# Mutating a nanobody against a PaaI family thioesterase

Target, a PaaI family thioesterase from a Syntrophomonadaceae bacterium: MSAKGKDVKEAFLQALGEWPQCSLFMQSRMISALPEEGSMTISFPVLNTYANPAGSMQAGFYSAAFDNVFGPLCYMATGTPHSVAINLNTEYHRPAFPGDELTITARVVQSGRRKVFMTAKAYNQHDKLVATSSCNYLLLNHNN

Starting binder, a nanobody of 112 residues: EVQLVESGGGLVQAGGSLRLSCVASGITLDNRILAWYRQPPGNERDWVATIVGGKKKYADSVKGRFTVSRDNAKNTLYLQMNSLEPEDTATYYCWDLQKNIWGQGTLVTVSS

The site comprised the target's helical residues A11, F12, Q14, A15, L16, P35 and Y75 through T78, together with loop residues K6, V8, G17 and G79. Numbering runs sequentially along each chain, without an antibody scheme.

All structures and binding outcomes here were predicted by a computer model, and none was measured. Each candidate was made from, and compared with, the best design so far, called the reference. Mutations were always in the binder.

## Candidate 1

The first candidate changed I to M at position 33 in CDR1 and L to N at position 97 in CDR3. Both original residues packed against target F12, and L97 also reached V8, A11 and M76.

Predicted binding was greatly reduced, and no reliable pose emerged. A polar amide probably suited that hydrophobic patch poorly, although the methionine may have contributed.

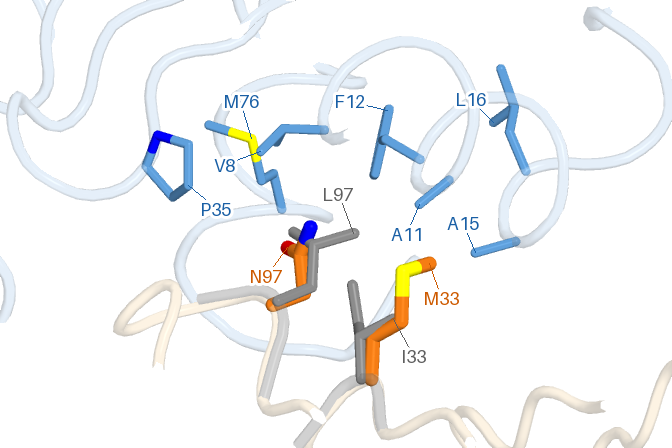
L to N at 97 and I to M at 33, overlaid on the reference pose near target V8, F12 and M76, with old side chains gray, new ones orange and target residues blue. The close-ups each come from a single predicted structure, whose polar contacts are dashed; only those that persist from model to model count as bonds in the text.

## Candidate 2

Next came N to F at position 31 and N to R at position 100. Binder N31 only grazed target T78 and G79, while N100 lay against S2, A3 and E36 and hydrogen-bonded to the A3 backbone.

This pair underperformed badly in silico. The model could not place the binder with confidence, leaving open which of the larger side chains was responsible.

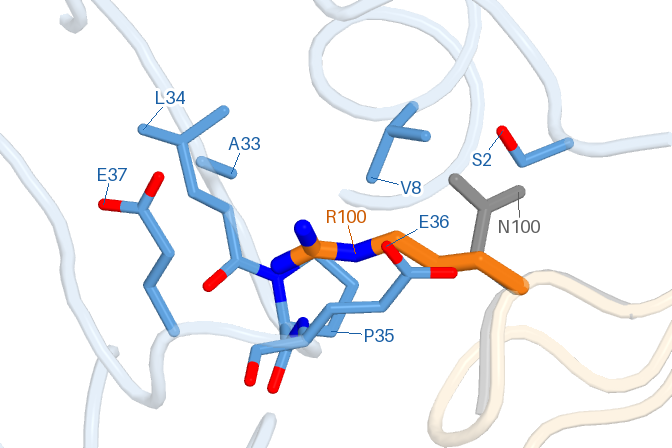
N to R at 100, overlaid on the reference pose near target S2, P35 and E36.

## Candidate 3

A single CDR2 mutation, V to D at position 52, replaced a side chain that rested against target Y75.

Predicted affinity decreased sharply, with no dependable pose. Burying a carboxylate beside an aromatic ring would cost it its water, a likely reason for the loss.

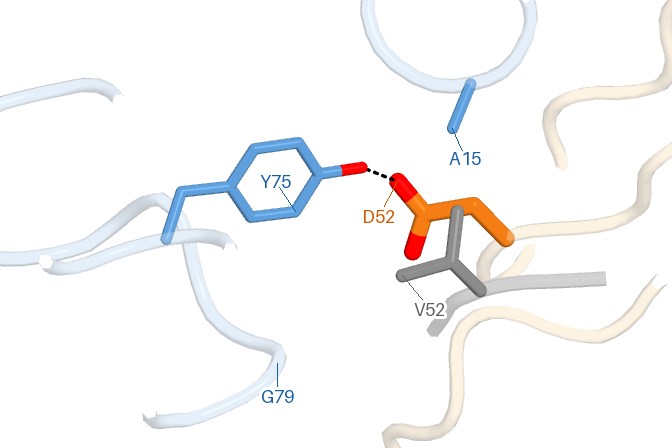
V to D at 52, with target A15, Y75 and G79.

## Candidate 4

Here K to R at position 57 accompanied L to I at position 97. The lysine hydrogen-bonded to the target's Q14 backbone, and the leucine contacted V8, A11, F12 and M76.

The candidate was inferior by the score, and its placement was uncertain. Both mutations preserved chemical character, so shape may have mattered: isoleucine branches closer to the backbone than leucine.

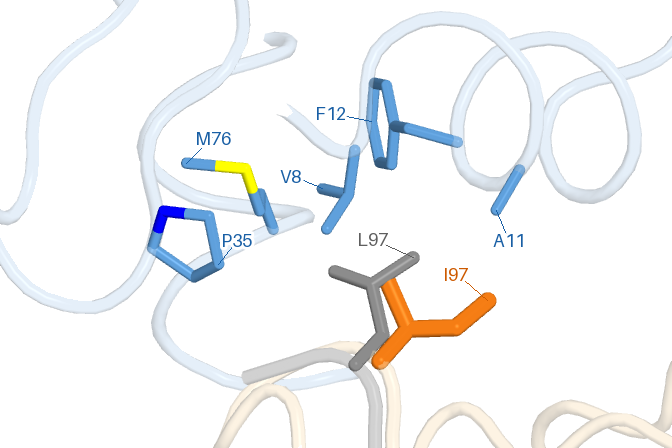
L to I at 97, with target V8, A11, F12 and M76.

## Candidate 5

This candidate combined V to Y at position 52, which touched target Y75, with K to N at position 57, which bonded to the Q14 backbone.

It was predicted to bind far worse and lacked a trustworthy pose. Tyrosine may have been too bulky beside target Y75, but the mutations were not separated.

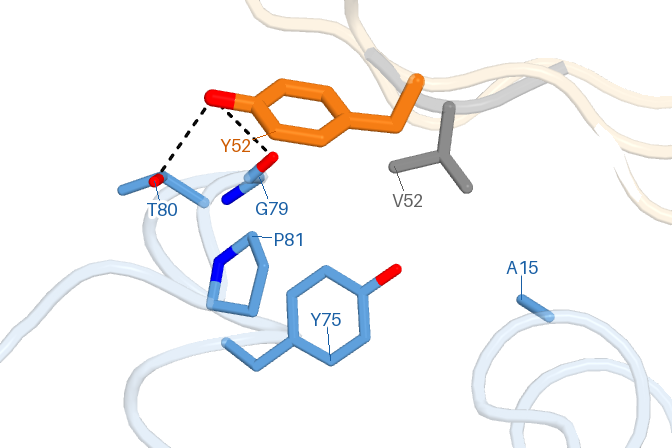
V to Y at 52, with target Y75, G79 and P81.

## Candidate 6

K to R at position 57 was now paired with W to Y at position 95. The lysine bonded to the target's Q14 backbone, and the CDR3 tryptophan covered A3, V8 and A11.

The pair outperformed the starting design in silico and became the reference. Binder R57 kept the backbone bond and added packing against target G17, while Y95 retained only A11. Either mutation could have supplied the gain. Since this design accommodated arginine, isoleucine became the likelier culprit in candidate 4.

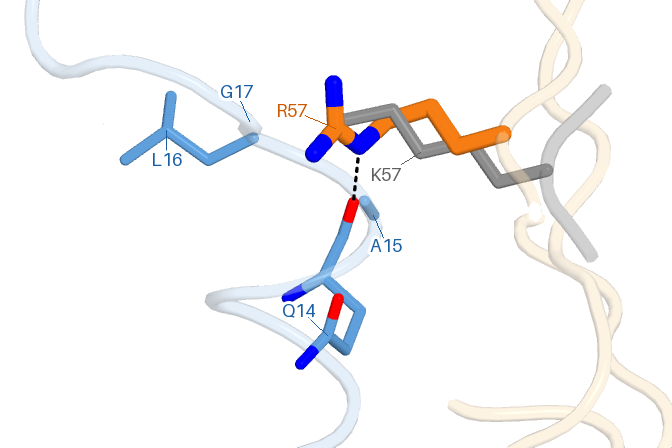
K to R at 57, with target Q14, A15, L16 and G17.

## Candidate 7

The mutation was V to T at position 52. In the new reference, this valine contacted target Y75 and G79.

Predicted binding was improved, and the threonine was carried forward. It still packed against target Y75, and neighboring binder G53 gained a backbone-to-backbone hydrogen bond with target G79. Threonine resembles valine with a hydroxyl replacing one methyl, so it may have preserved the fit while letting the loop settle differently.

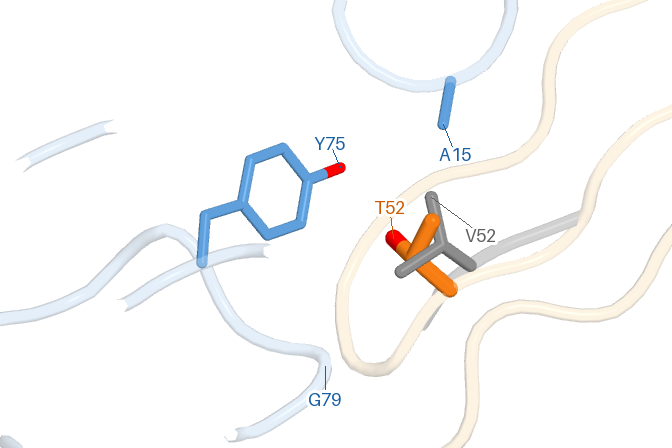
V to T at 52, with target A15, Y75 and G79.

## Candidate 8

K to L at position 56 was combined with N to Y at position 100. The lysine had no persistent target contact, and the asparagine now lay against target V8.

By the score, this candidate was far inferior, and no convincing pose was found. Suspicion fell on position 100 because it touched the target, although position 56 could have affected the shape of CDR2.

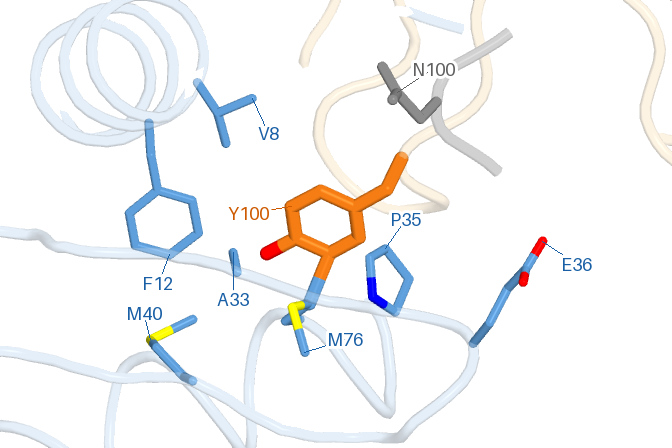
N to Y at 100, with target V8, P35, E36 and M76.

## Candidate 9

N to Y at position 100 was then tried alone, again replacing the contact with target V8.

Predicted affinity fell steeply, and the pose remained unresolved. Tyrosine was therefore sufficient for a large loss without the change at position 56, perhaps because this edge of the interface could not accommodate its ring.

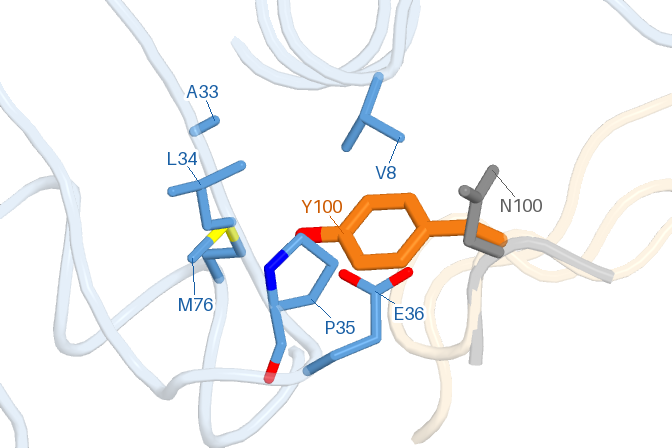
N to Y at 100, overlaid on the reference pose near target V8, P35 and E36.

## Candidate 10

Two CDR3 mutations came together: Y to T at position 95 and Q to Y at position 98. Binder Y95 packed against target A11, and Q98 hydrogen-bonded to the M76 backbone.

The result was much worse predicted binding, without a credible pose. Removing the ring at 95, the amide at 98, or both could have unsettled the loop.

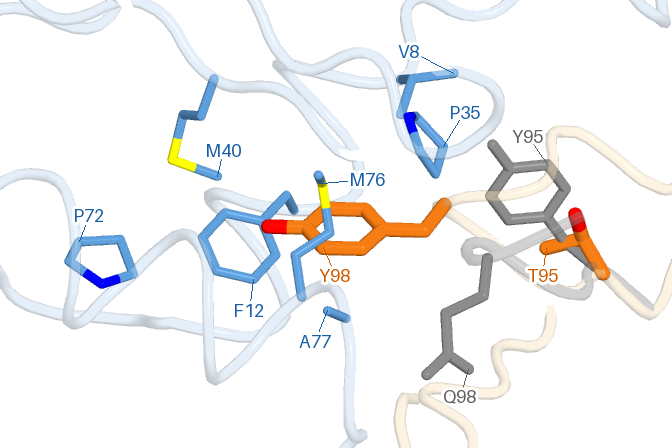
Y to T at 95 and Q to Y at 98, overlaid on the reference pose near target F12, M76 and A77.

## Candidate 11

T to L at position 52 replaced the threonine lying against target Y75.

Predicted binding was essentially unchanged, so the reference kept threonine. Leucine packed against target A15 instead, apparently trading one contact for another. The position thus required neither a hydroxyl nor a very small side chain.

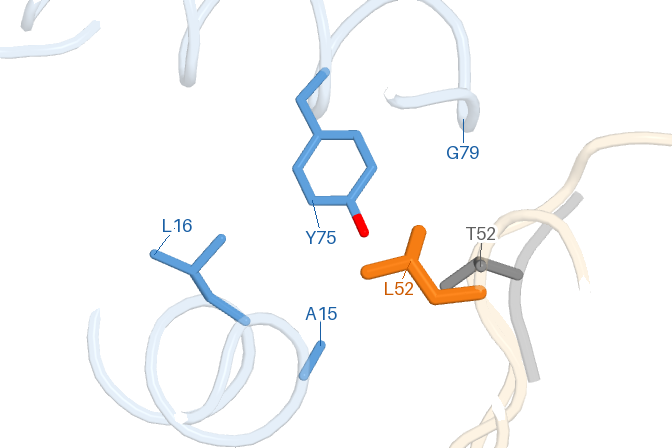
T to L at 52, with target A15, L16 and Y75.

## Candidate 12

L to D at position 97 altered the residue contacting target V8, A11 and F12.

The candidate fell far below the reference in silico and could not be reliably positioned. This single mutation supported the view that the patch favored a hydrophobic partner, since none of those three side chains could compensate for a buried charge.

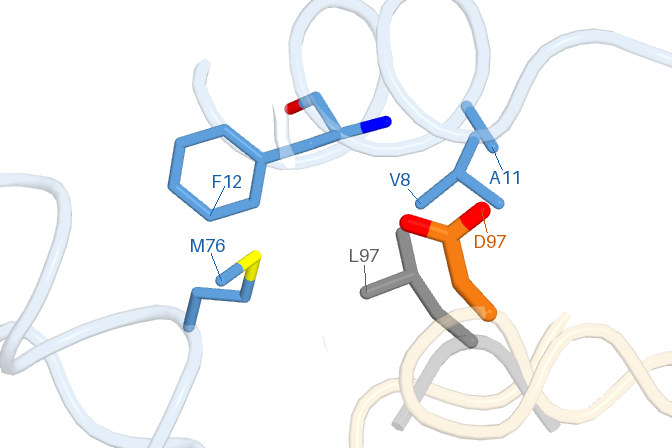
L to D at 97, overlaid on the reference pose near target V8, A11 and F12.

## Candidate 13

Y to Q at position 95 exchanged the ring that packed against target A11 for a flexible amide.

Predicted binding was strongly reduced. Glutamine only brushed target A11, and the bond between binder G53 and target G79 disappeared. That change in another loop suggested that the ring helped seat the binder as a whole.

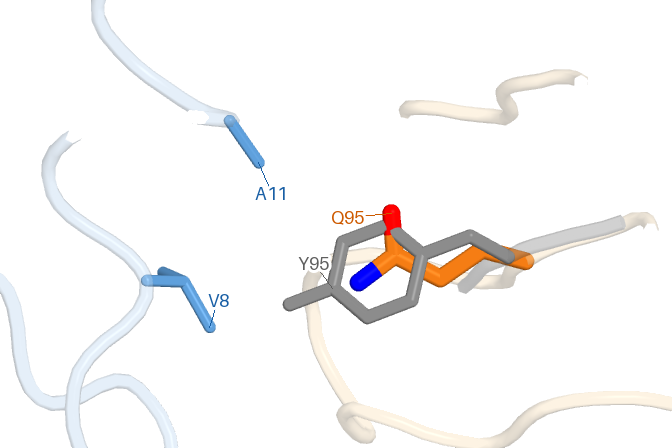
Y to Q at 95, with target V8 and A11.

## Candidate 14

This candidate carried L to I at position 97 and N to S at position 100. The leucine touched target V8, A11 and F12, and the asparagine touched V8.

It underperformed the reference in silico. Binder I97 kept target V8 and A11 but lost F12, S100 contacted K6, and binder G53 no longer bonded to target G79. Poorer reach toward F12 would also fit candidate 4, although isoleucine was never tested alone.

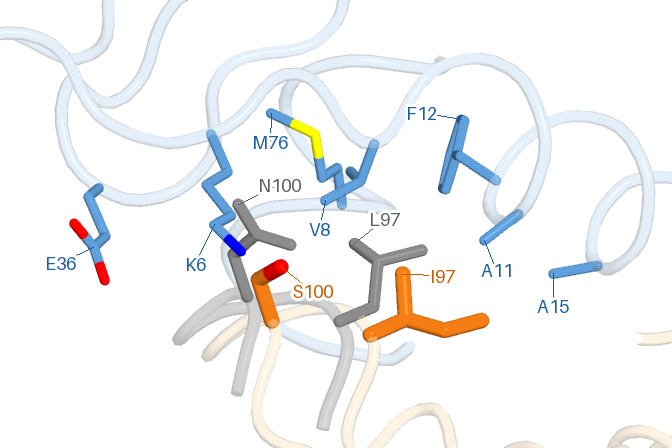
L to I at 97 and N to S at 100, with target K6, V8, A11 and F12.

## Candidate 15

The same positions received L to P at 97 and N to G at 100, replacing leucine's contacts with target V8, A11 and F12 and asparagine's with V8.

A large decrease in predicted affinity followed, and the model settled on no clear pose. Proline restricts a backbone and glycine loosens it, so either might have distorted CDR3 as well as removing packing.

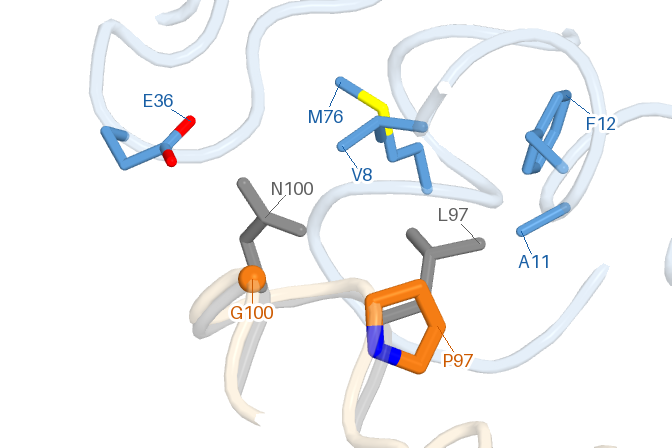
L to P at 97 and N to G at 100, overlaid on the reference pose near target V8, A11 and F12.

## Candidate 16

Y to F at position 95 accompanied L to F at position 97. Both original residues touched target A11, and the leucine also met V8 and F12.

The pair was predicted to bind much worse, with no secure placement. Hydrophobic character alone was evidently insufficient. A ring at 97 may have crowded the patch, though loss of the hydroxyl at 95 could not be excluded.

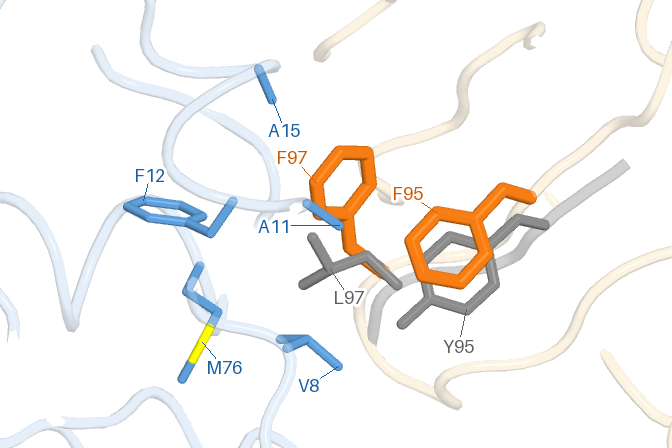
Y to F at 95 and L to F at 97, with target V8, A11, F12 and M76.

## Candidate 17

T to S at position 52 was combined with R to N at position 57. The threonine packed against target Y75, while the arginine bonded to the Q14 backbone and lay against G17.

This candidate was superior by the score and became the reference. Binder S52 both packed against and hydrogen-bonded to target Y75, and N57 bonded to the backbones of Q14 and A15. These bonds may have outweighed the loss of the binder's G53 bond to target G79 and its Y95 contact with A11, but neither mutation could take sole credit. Asparagine's presence here also pointed to tyrosine at 52 as the likelier problem in candidate 5.

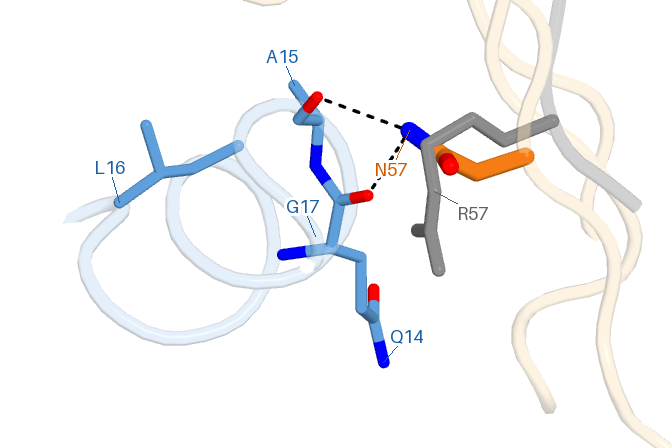
R to N at 57, with target Q14, A15, L16 and G17.

## The resulting design

Candidate 17 was the best overall: EVQLVESGGGLVQAGGSLRLSCVASGITLDNRILAWYRQPPGNERDWVATISGGKKNYADSVKGRFTVSRDNAKNTLYLQMNSLEPEDTATYYCYDLQKNIWGQGTLVTVSS

It differed from the start by V to S at position 52, K to N at position 57 and W to Y at position 95. It was predicted to bind far better than the starting nanobody, with a confidently modelled interface.

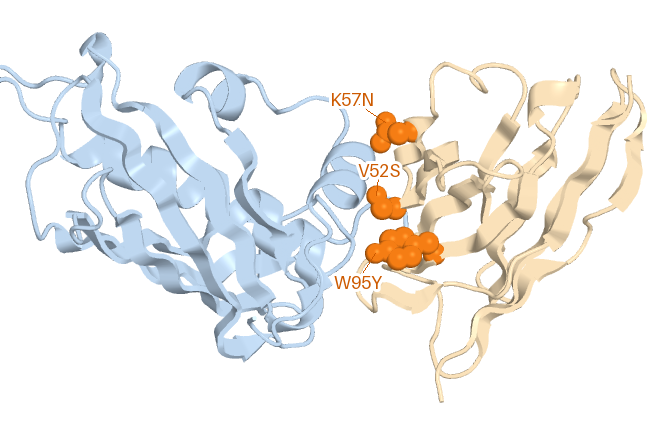
The whole final complex, with the target pale blue, the binder pale orange and side chains that differ from the start as orange spheres.

## What the predictions favored

The target appeared to want a closely fitted hydrophobic center. Binder L97 covered target V8, A11 and F12, while I33 met F12, Y75 and G79. Every candidate that replaced L97 did worse in silico, although only aspartate was tested alone. Binder W47 and T50, never varied, packed against target Q14 and A15, respectively.

Around that center, the predictions favored hydrogen-bonding side chains, especially ones able to reach the target's backbone. Binder N57 bonded to the backbone at Q14 and A15, K55 at L16, and Q98 at M76, while framework Y37 also bonded to Q14. Position 52 suited an uncharged, nonaromatic residue: threonine and leucine were comparable, and serine bonded to target Y75 in the best design. Position 95 favored keeping tyrosine over glutamine, even though its direct contact had gone by the end. Position 100 was best left as asparagine, which finally lay against target K6.

The clearest things to avoid, each predicted to be harmful on its own, were aspartate at binder positions 52 or 97, glutamine at 95 and tyrosine at 100. Aromatic rings at 52, 97 or 98 were also suspect, but that evidence came only from paired mutations.